Fitting a nanobody to a cold shock domain

How does a binder cover exposed aromatic rings while also satisfying the charged side chains around them? That is the problem posed by this site on a cold shock domain-containing protein from a Chloroflexota bacterium, where phenylalanines lie among lysines, arginines and acidic residues.

Target sequence: MAQGTISKLTDRGFGFIKQEDGTELFFHRSQVDGDAFDSLTQGQSVTYEKGMGQRSGKEEAQKVSPS

Starting nanobody: QVQLVESGGGLVQAGDSLRLSCAASGRTSSGYDNAWFRQAPGKEREFVAAIDFYDGSTYYADSVRGRFTISKDNAKNTVNLRMNSLKSEDTAIYYCAAGQGGSLSSLRRPGYYDYWGQGTQVTVSS

A model of the two together, with the target as the first chain:
Amino acid sequence: MAQGTISKLTDRGFGFIKQEDGTELFFHRSQVDGDAFDSLTQGQSVTYEKGMGQRSGKEEAQKVSPS
Amino acid sequence: QVQLVESGGGLVQAGDSLRLSCAASGRTSSGYDNAWFRQAPGKEREFVAAIDFYDGSTYYADSVRGRFTISKDNAKNTVNLRMNSLKSEDTAIYYCAAGQGGSLSSLRRPGYYDYWGQGTQVTVSS
């Protein structure tokens, strides 16, 4: 379980988390707990897990939740 | 932290086809949209094509629709532009670009993209 902050939110159904090491990690709205993507705001603290995206084959954030 | 290098430019005759490639390297983070822009002498940089990194949707300038095809190879970290039925007005320096976190309307804007290649010259003679 990692902690980060929402750095970008898009009208395309995804966003980015700035991780503790300063890098950004993509997440899709389907990975936000409780179907709550639309309630997230930039700068908001979240917890998440790292996992592989099925579409991208690259590391993405999963189980994203406000902290 | 992303480097982009274009290749495949050259001199061709009107009606020919040409394929440009853009190799991406450097630190990877997910979520880069990719685009091609071009700039002819004395003109502003012009949008050519873009590909949405997530769902693969493609967008084209009206002047190239039906003739050009953008594609992306995630395994090779390359973005390609296949150009068919080339015309003299396609003569330009072609730039590959990458950006993240924008809206769909941002994909056509050069200001959205943070990373740019050095460009490759395409010259179409009649």
């Amino acid at each position: 379980m990692a902690q980060g902050t929402i750095s970008k939110l898009t009208d395309r159904g995804f966003g980015f988390i700035k991780q503790e090491d300063g890098t950004e990690l993509f997440f899709h709205r389907s990975q936000v707990d409780g179907d709550a993507f639309d309630s997230l705001t930039q700068g908001q603290s979240v917890t998440y897990e790292k996992g592989m995206g099925q579409r991208s084959g690259k590391e993405e954030a999963q189980k994203v939740s406000p902290s | 932290q992303v480097q982009l290098v274009e290749s495949g430019g050259g001199l061709v005759q009107a009606g020919d086809s040409l394929r440009l490639s853009c190799a991406a390297s450097g630190r990877t983070s997910s979520g880069y949209d990719n685009a091609w822009f071009r700039q002819a002498p004395g003109k502003e940089r012009e949008f050519v094509a873009a590909i949405d990194f997530y769902d693969g949707s493609t967008y084209y300038a009206d002047s190239v629709r039906g003739r050009f095809t953008i594609s992306k190879d995630n395994a090779k970290n390359t973005v390609n532009l296949r150009m068919n039925s080339l015309k003299s007005e396609d003569t330009a320096i072609y730039y590959c670009a990458a950006g993240q976190g924008g809206s769909l309307s941002s994909l056509r804007r050069p200001g959205y993209y943070d990373y740019w290649g050095q460009g490759t010259q395409v010259t179409v003679s009649s």

Every structure and binding outcome here is a computed prediction, not a measurement. Each round mutates the working design, the best nanobody so far, in its binding loops (CDR1 to CDR3). Numbering is sequential along each chain, and residues are the binder's unless marked as the target's.

What is the expected affinity change for Asp55 to Gln in CDR2 with Gly101 to Tyr in CDR3?

Result: A predicted decrease. Neither this variant nor the starting design can be placed reliably on the target, so contacts offer no explanation.

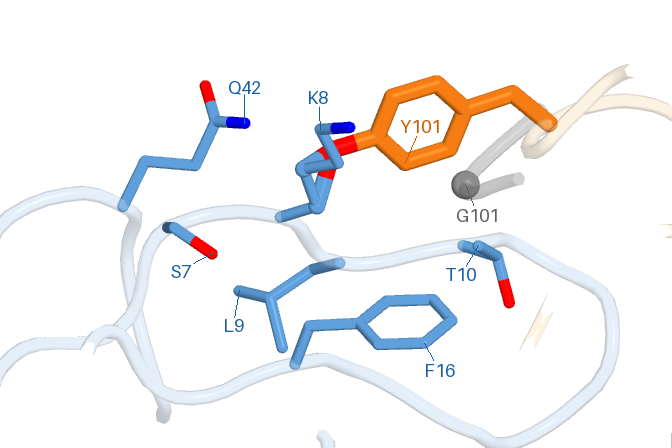
Gly101 to Tyr, old residue gray and new orange, with target Lys8, Thr10 and Phe16 in blue. Only one of the repeated predictions is pictured each time, with dashes for its possible hydrogen bonds; some don't hold up in repeat predictions, and the text doesn't count them.

May I ask whether Phe53 to Leu in CDR2 is expected to bind worse than the working design?

Result: No, predicted binding is about the same. The side chain stays hydrophobic, the binding geometry stays uncertain, and the mutation is not kept.

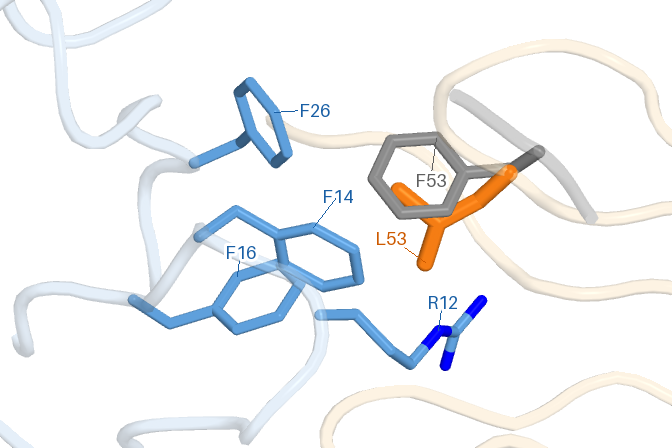
Phe53 to Leu, with target Phe14, Phe16 and Phe26.

Should I worry about what Tyr54 to Lys in CDR2 and Leu104 to Tyr in CDR3 do to predicted binding?

Result: Yes, it is expected to worsen. One position trades a ring for a charge and the other gains a ring, but no dependable structure shows which matters.

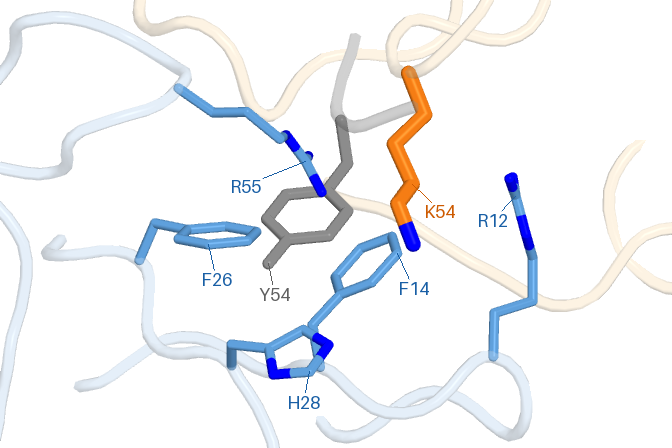
Tyr54 to Lys, with target Phe26, His28 and Arg55.

Could you tell me whether Gly101 to Asp loses or gains predicted affinity?

Result: It loses affinity in the model. Glycine's small size or flexibility may suit CDR3, though no reliable contacts confirm this. The starting sequence remains the working design.

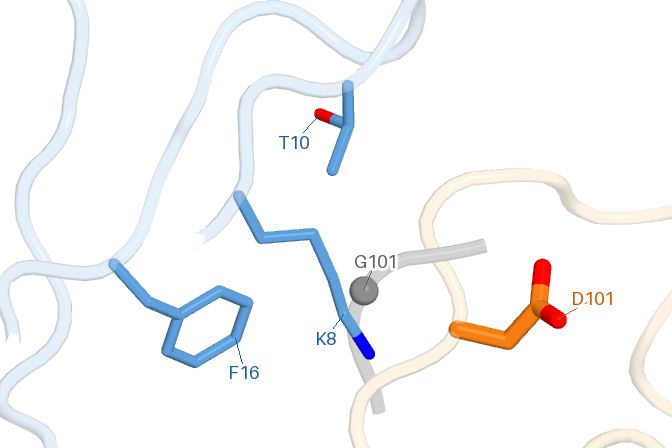
Gly101 to Asp, with target Lys8, Thr10 and Phe16.

Does Ser103 to Asn in CDR3 push the expected affinity up or down?

Result: Up, by prediction, and the mutation is kept. The nanobody now takes a defined position, with Asn103 resting against target Asp11 and hydrogen bonding to its backbone. The amide plausibly reaches where serine's shorter side chain cannot.

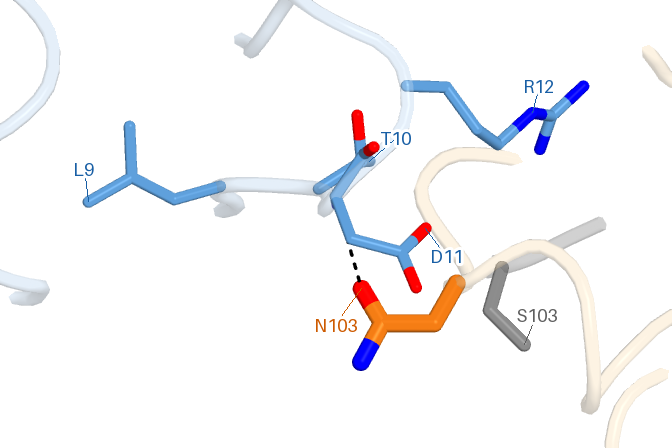
Ser103 to Asn, with target Thr10, Asp11 and Arg12.

Is Ser30 to His in CDR1 predicted to hold the target more tightly?

Result: Seemingly yes, and it joins the working design. Ser30 has no lasting contact, whereas His30 lies against target Phe26, Lys58 and Glu60 and hydrogen bonds to that glutamate. A polar ring appears to suit this mixed patch. Tyr54 also gains a hydrogen bond to target Arg55.

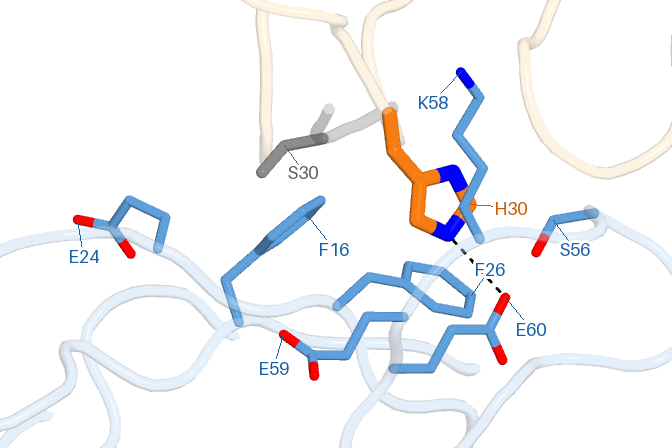
Ser30 to His, with target Phe26, Lys58 and Glu60.

What affinity change is expected from Ser29 to Gly in CDR1 with Tyr54 to Glu?

Result: A large predicted decrease, and the binding position becomes uncertain. Ser29 has no stable partner, but Tyr54 touches target Phe14, Phe26, His28 and Arg55, hydrogen bonding to the last two. A carboxylate is probably a poor substitute beside those rings, although the glycine may contribute.

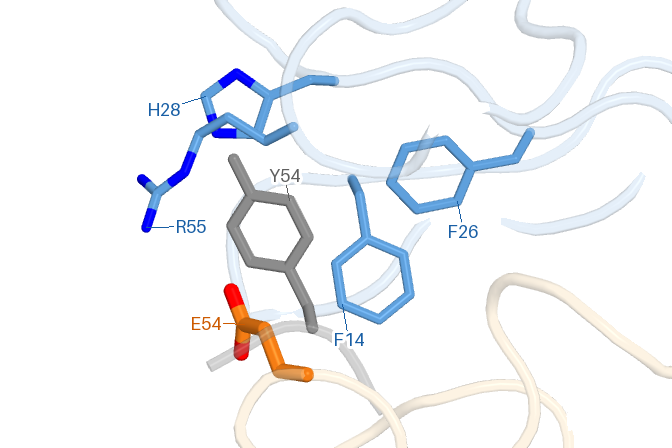
Tyr54 to Glu, with target Phe14, Phe26, His28 and Arg55.

Should we expect Phe53 to Trp with Leu104 to Pro to bind worse than the working design?

Result: Yes, far worse in the model, with no trustworthy placement. Phe53 normally meets target Phe14 and Phe26, where tryptophan may be too bulky. Leu104 leans on target Arg12 and bonds through its backbone to target Asp11, an arrangement that proline, lacking an amide hydrogen, could disrupt.

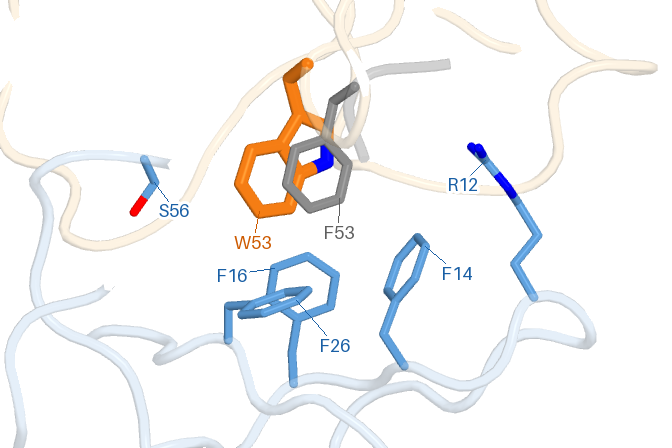
Phe53 to Trp, with target Phe14, Phe16 and Phe26.

Need I worry about predicted binding with Phe53 to Leu and Asn103 to Pro?

Result: Yes, it is expected to worsen sharply, and no clear complex forms. Proline cannot reproduce the asparagine's hydrogen bond to target Asp11. That makes it the likelier cause, since leucine alone is neutral in the starting design, though here it removes a ring contacting target Phe14 and Phe26.

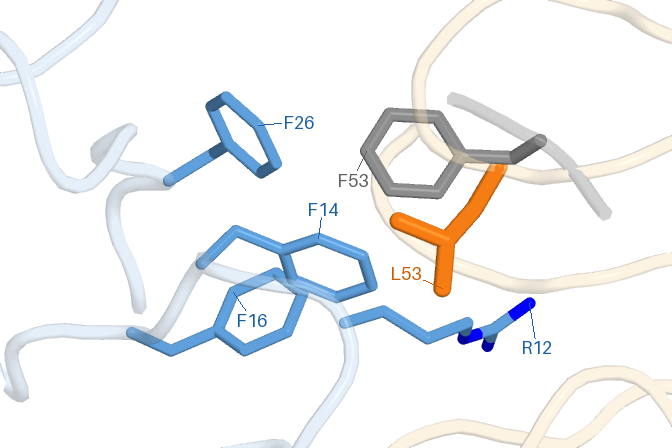
Phe53 to Leu, with target Arg12, Phe14 and Phe26.

Does His30 to Ser with Asn103 to Pro lose or gain modelled affinity?

Result: It is predicted to lose a great deal, and its placement becomes unreliable. The side chains bonding to target Glu60 and Asp11 are both gone, presumably releasing CDR1 and CDR3 together.

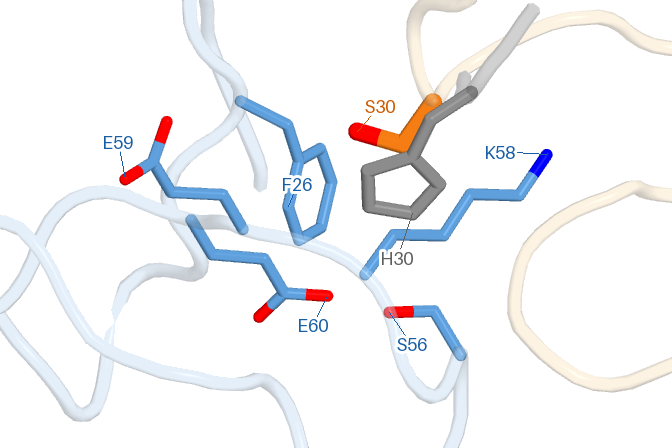
His30 to Ser, with target Phe26, Lys58 and Glu60.

In your opinion, do Phe53 to Tyr and Tyr54 to His move predicted affinity up or down?

Result: Far down in the model, so the working design still carries only His30 and Asn103 as changes. Tyr53 keeps target Phe26 but loses target Phe14. His54 retains the ring contacts but loses its packing and hydrogen bonds with target Arg55. His30 also switches its bond from target Glu60 to the backbone of target Glu59. Staying aromatic is apparently not enough.

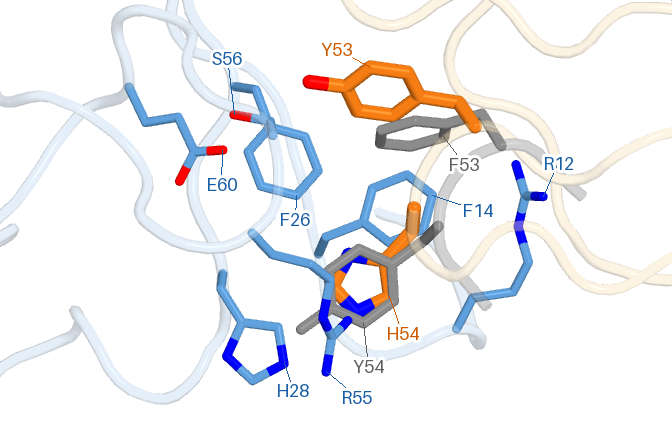
Phe53 to Tyr and Tyr54 to His, with target Phe14, Phe26, His28 and Arg55.

Does Gly31 to Tyr in CDR1 with Phe53 to Leu give a tighter modelled grip?

Result: Seemingly yes, and both are kept. Gly31 only grazes target Phe16, while Tyr31 bonds through its backbone to target Lys58. The nanobody shifts, bringing Tyr32 against target Phe16, Phe26 and Lys58. Position 53 leaves the target's phenylalanines, and His30 loses packing and its bond to target Glu60. The new CDR1 seating may outweigh those losses, but neither mutation can take sole credit.

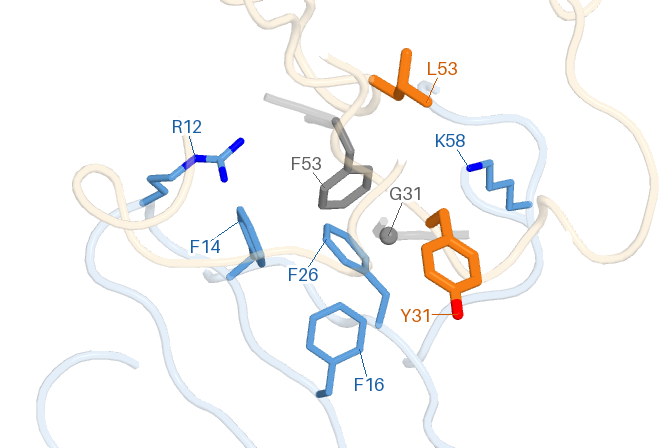
Gly31 to Tyr and Phe53 to Leu, with target Phe16, Phe26 and Lys58.

What is the expected affinity change for Tyr32 to Asp in CDR1 with Gln100 to Arg in CDR3?

Result: A large predicted decrease, so neither is kept. Position 100 stays against target Phe16 and turns its hydrogen bond with target Glu24 into a salt bridge. Asp32, however, loses the tyrosine's packing and its bond to target Glu60. Tyr31 takes over some of these contacts as the binder moves, apparently without making up the loss.

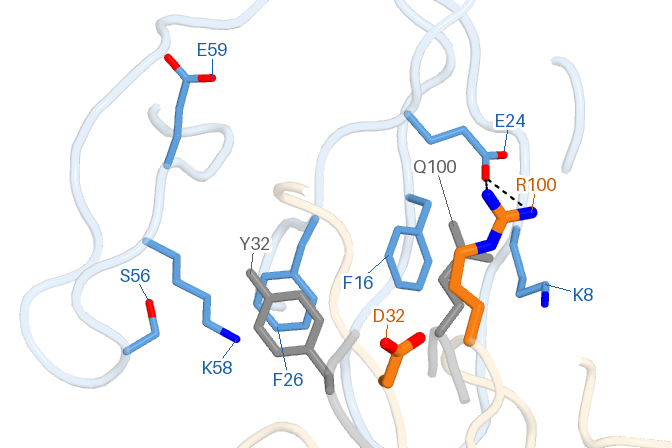
Tyr32 to Asp and Gln100 to Arg, with target Phe16, Glu24 and Phe26.

May I ask whether Gly56 to Glu in CDR2 with Gln100 to Lys is expected to bind worse than the working design?

Result: No, it is predicted to bind better, and both carry forward. Local contacts do not explain this: position 56 has no lasting partner before or after, and Lys100 merely brushes target Phe16, without glutamine's bond to target Glu24. The gain may come from another shift, in which Ser29 packs against target Glu59 and makes backbone and side-chain hydrogen bonds to it. Meanwhile Tyr32 leaves the target's rings and Tyr31 loses its backbone bond.

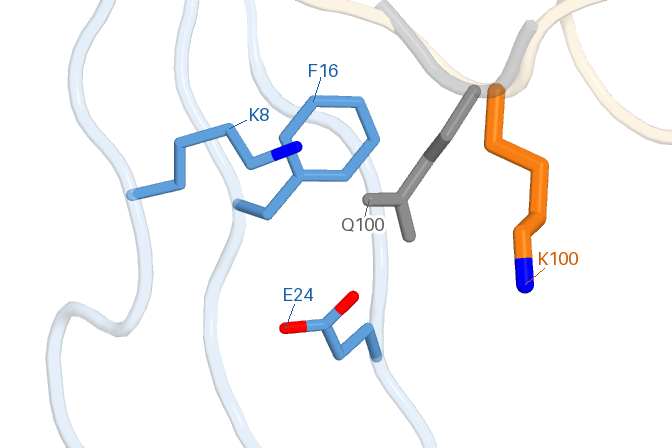
Gln100 to Lys, with target Lys8, Phe16 and Glu24.

Should I be concerned for predicted binding with Gly102 to Asp and Leu104 to Phe, both in CDR3?

Result: Yes, it is expected to worsen greatly, and the pair is dropped. Asp102 trades glycine's backbone bond to target Arg12 for one to target Asp11, adding a salt bridge to target Lys8. Phe104 still touches target Arg12 but loses the bond to target Asp11. In CDR1, Thr28 and Ser29 lose their bonds to target Lys58 and Glu59, which may cost more than the new contacts supply.

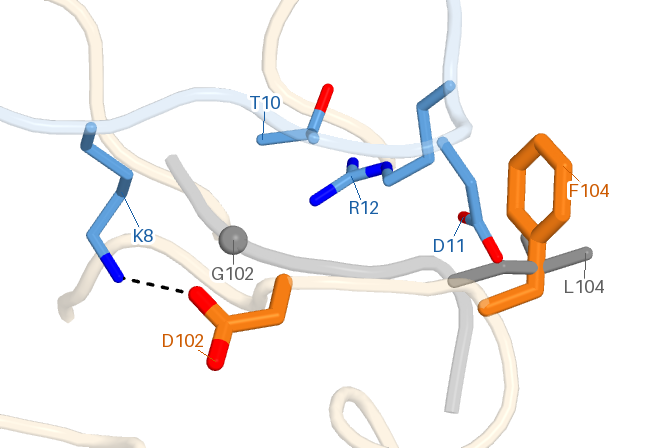
Gly102 to Asp and Leu104 to Phe, with target Lys8, Asp11 and Arg12.

Could you tell me whether His30 to Ser with Asn103 to Pro loses or gains predicted affinity in the present working design?

Result: It loses affinity in the model and is set aside. Position 30 now only skims the target with either side chain. Pro103 gives up the hydrogen bond to target Asp11, and Ser29 loses one to target Glu59, so these are the likelier costs.

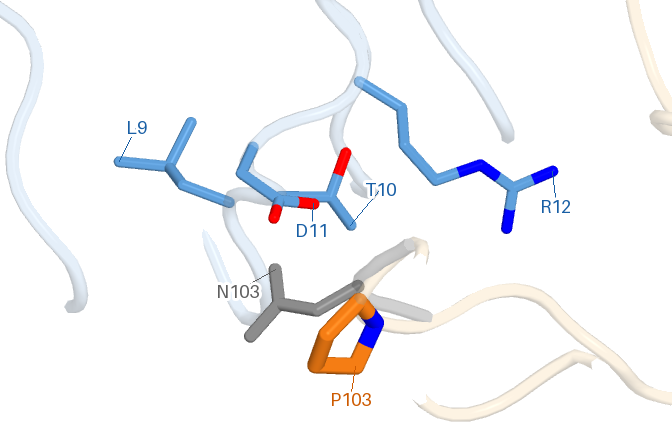
Asn103 to Pro, with target Thr10, Asp11 and Arg12.

The best design overall, predicted to bind far better than the start, combines Ser30 to His, Gly31 to Tyr, Phe53 to Leu, Gly56 to Glu, Gln100 to Lys and Ser103 to Asn.

Final sequence: QVQLVESGGGLVQAGDSLRLSCAASGRTSHYYDNAWFRQAPGKEREFVAAIDLYDESTYYADSVRGRFTISKDNAKNTVNLRMNSLKSEDTAIYYCAAGKGGNLSSLRRPGYYDYWGQGTQVTVSS

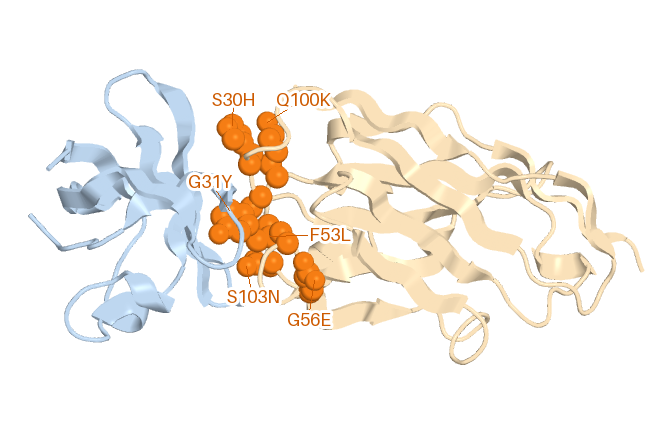
The final complex, target pale blue and binder pale orange, with mutated side chains as orange spheres.

What does this target want from a binder? The predictions favor hydrophobic cover for its rings, with hydrogen bonds on either side. Tyr31, Leu53 and Tyr54 together cover target Phe14, Phe26 and His28, and Tyr31 also bonds to target Ser56 and Glu60. On one side, the small polar Thr28 and Ser29 hold target Lys58 and Glu59. On the other, the backbones of Gly101, Gly102 and Leu104 bond to target Lys8, Arg12 and Asp11 respectively, and the Asn103 amide reaches the target backbone. Acidic Asp33 and Asp52 pair with target Arg12, while Leu104 and Leu107 rest against it.

The predictions disfavor aspartate at 101 and, on the evidence of paired mutations only, proline at 103 or 104, aspartate at 32 or 102, and replacing Tyr54 with lysine, glutamate or histidine. They favor preserving packing and backbone hydrogen bonds over adding a salt bridge at their expense.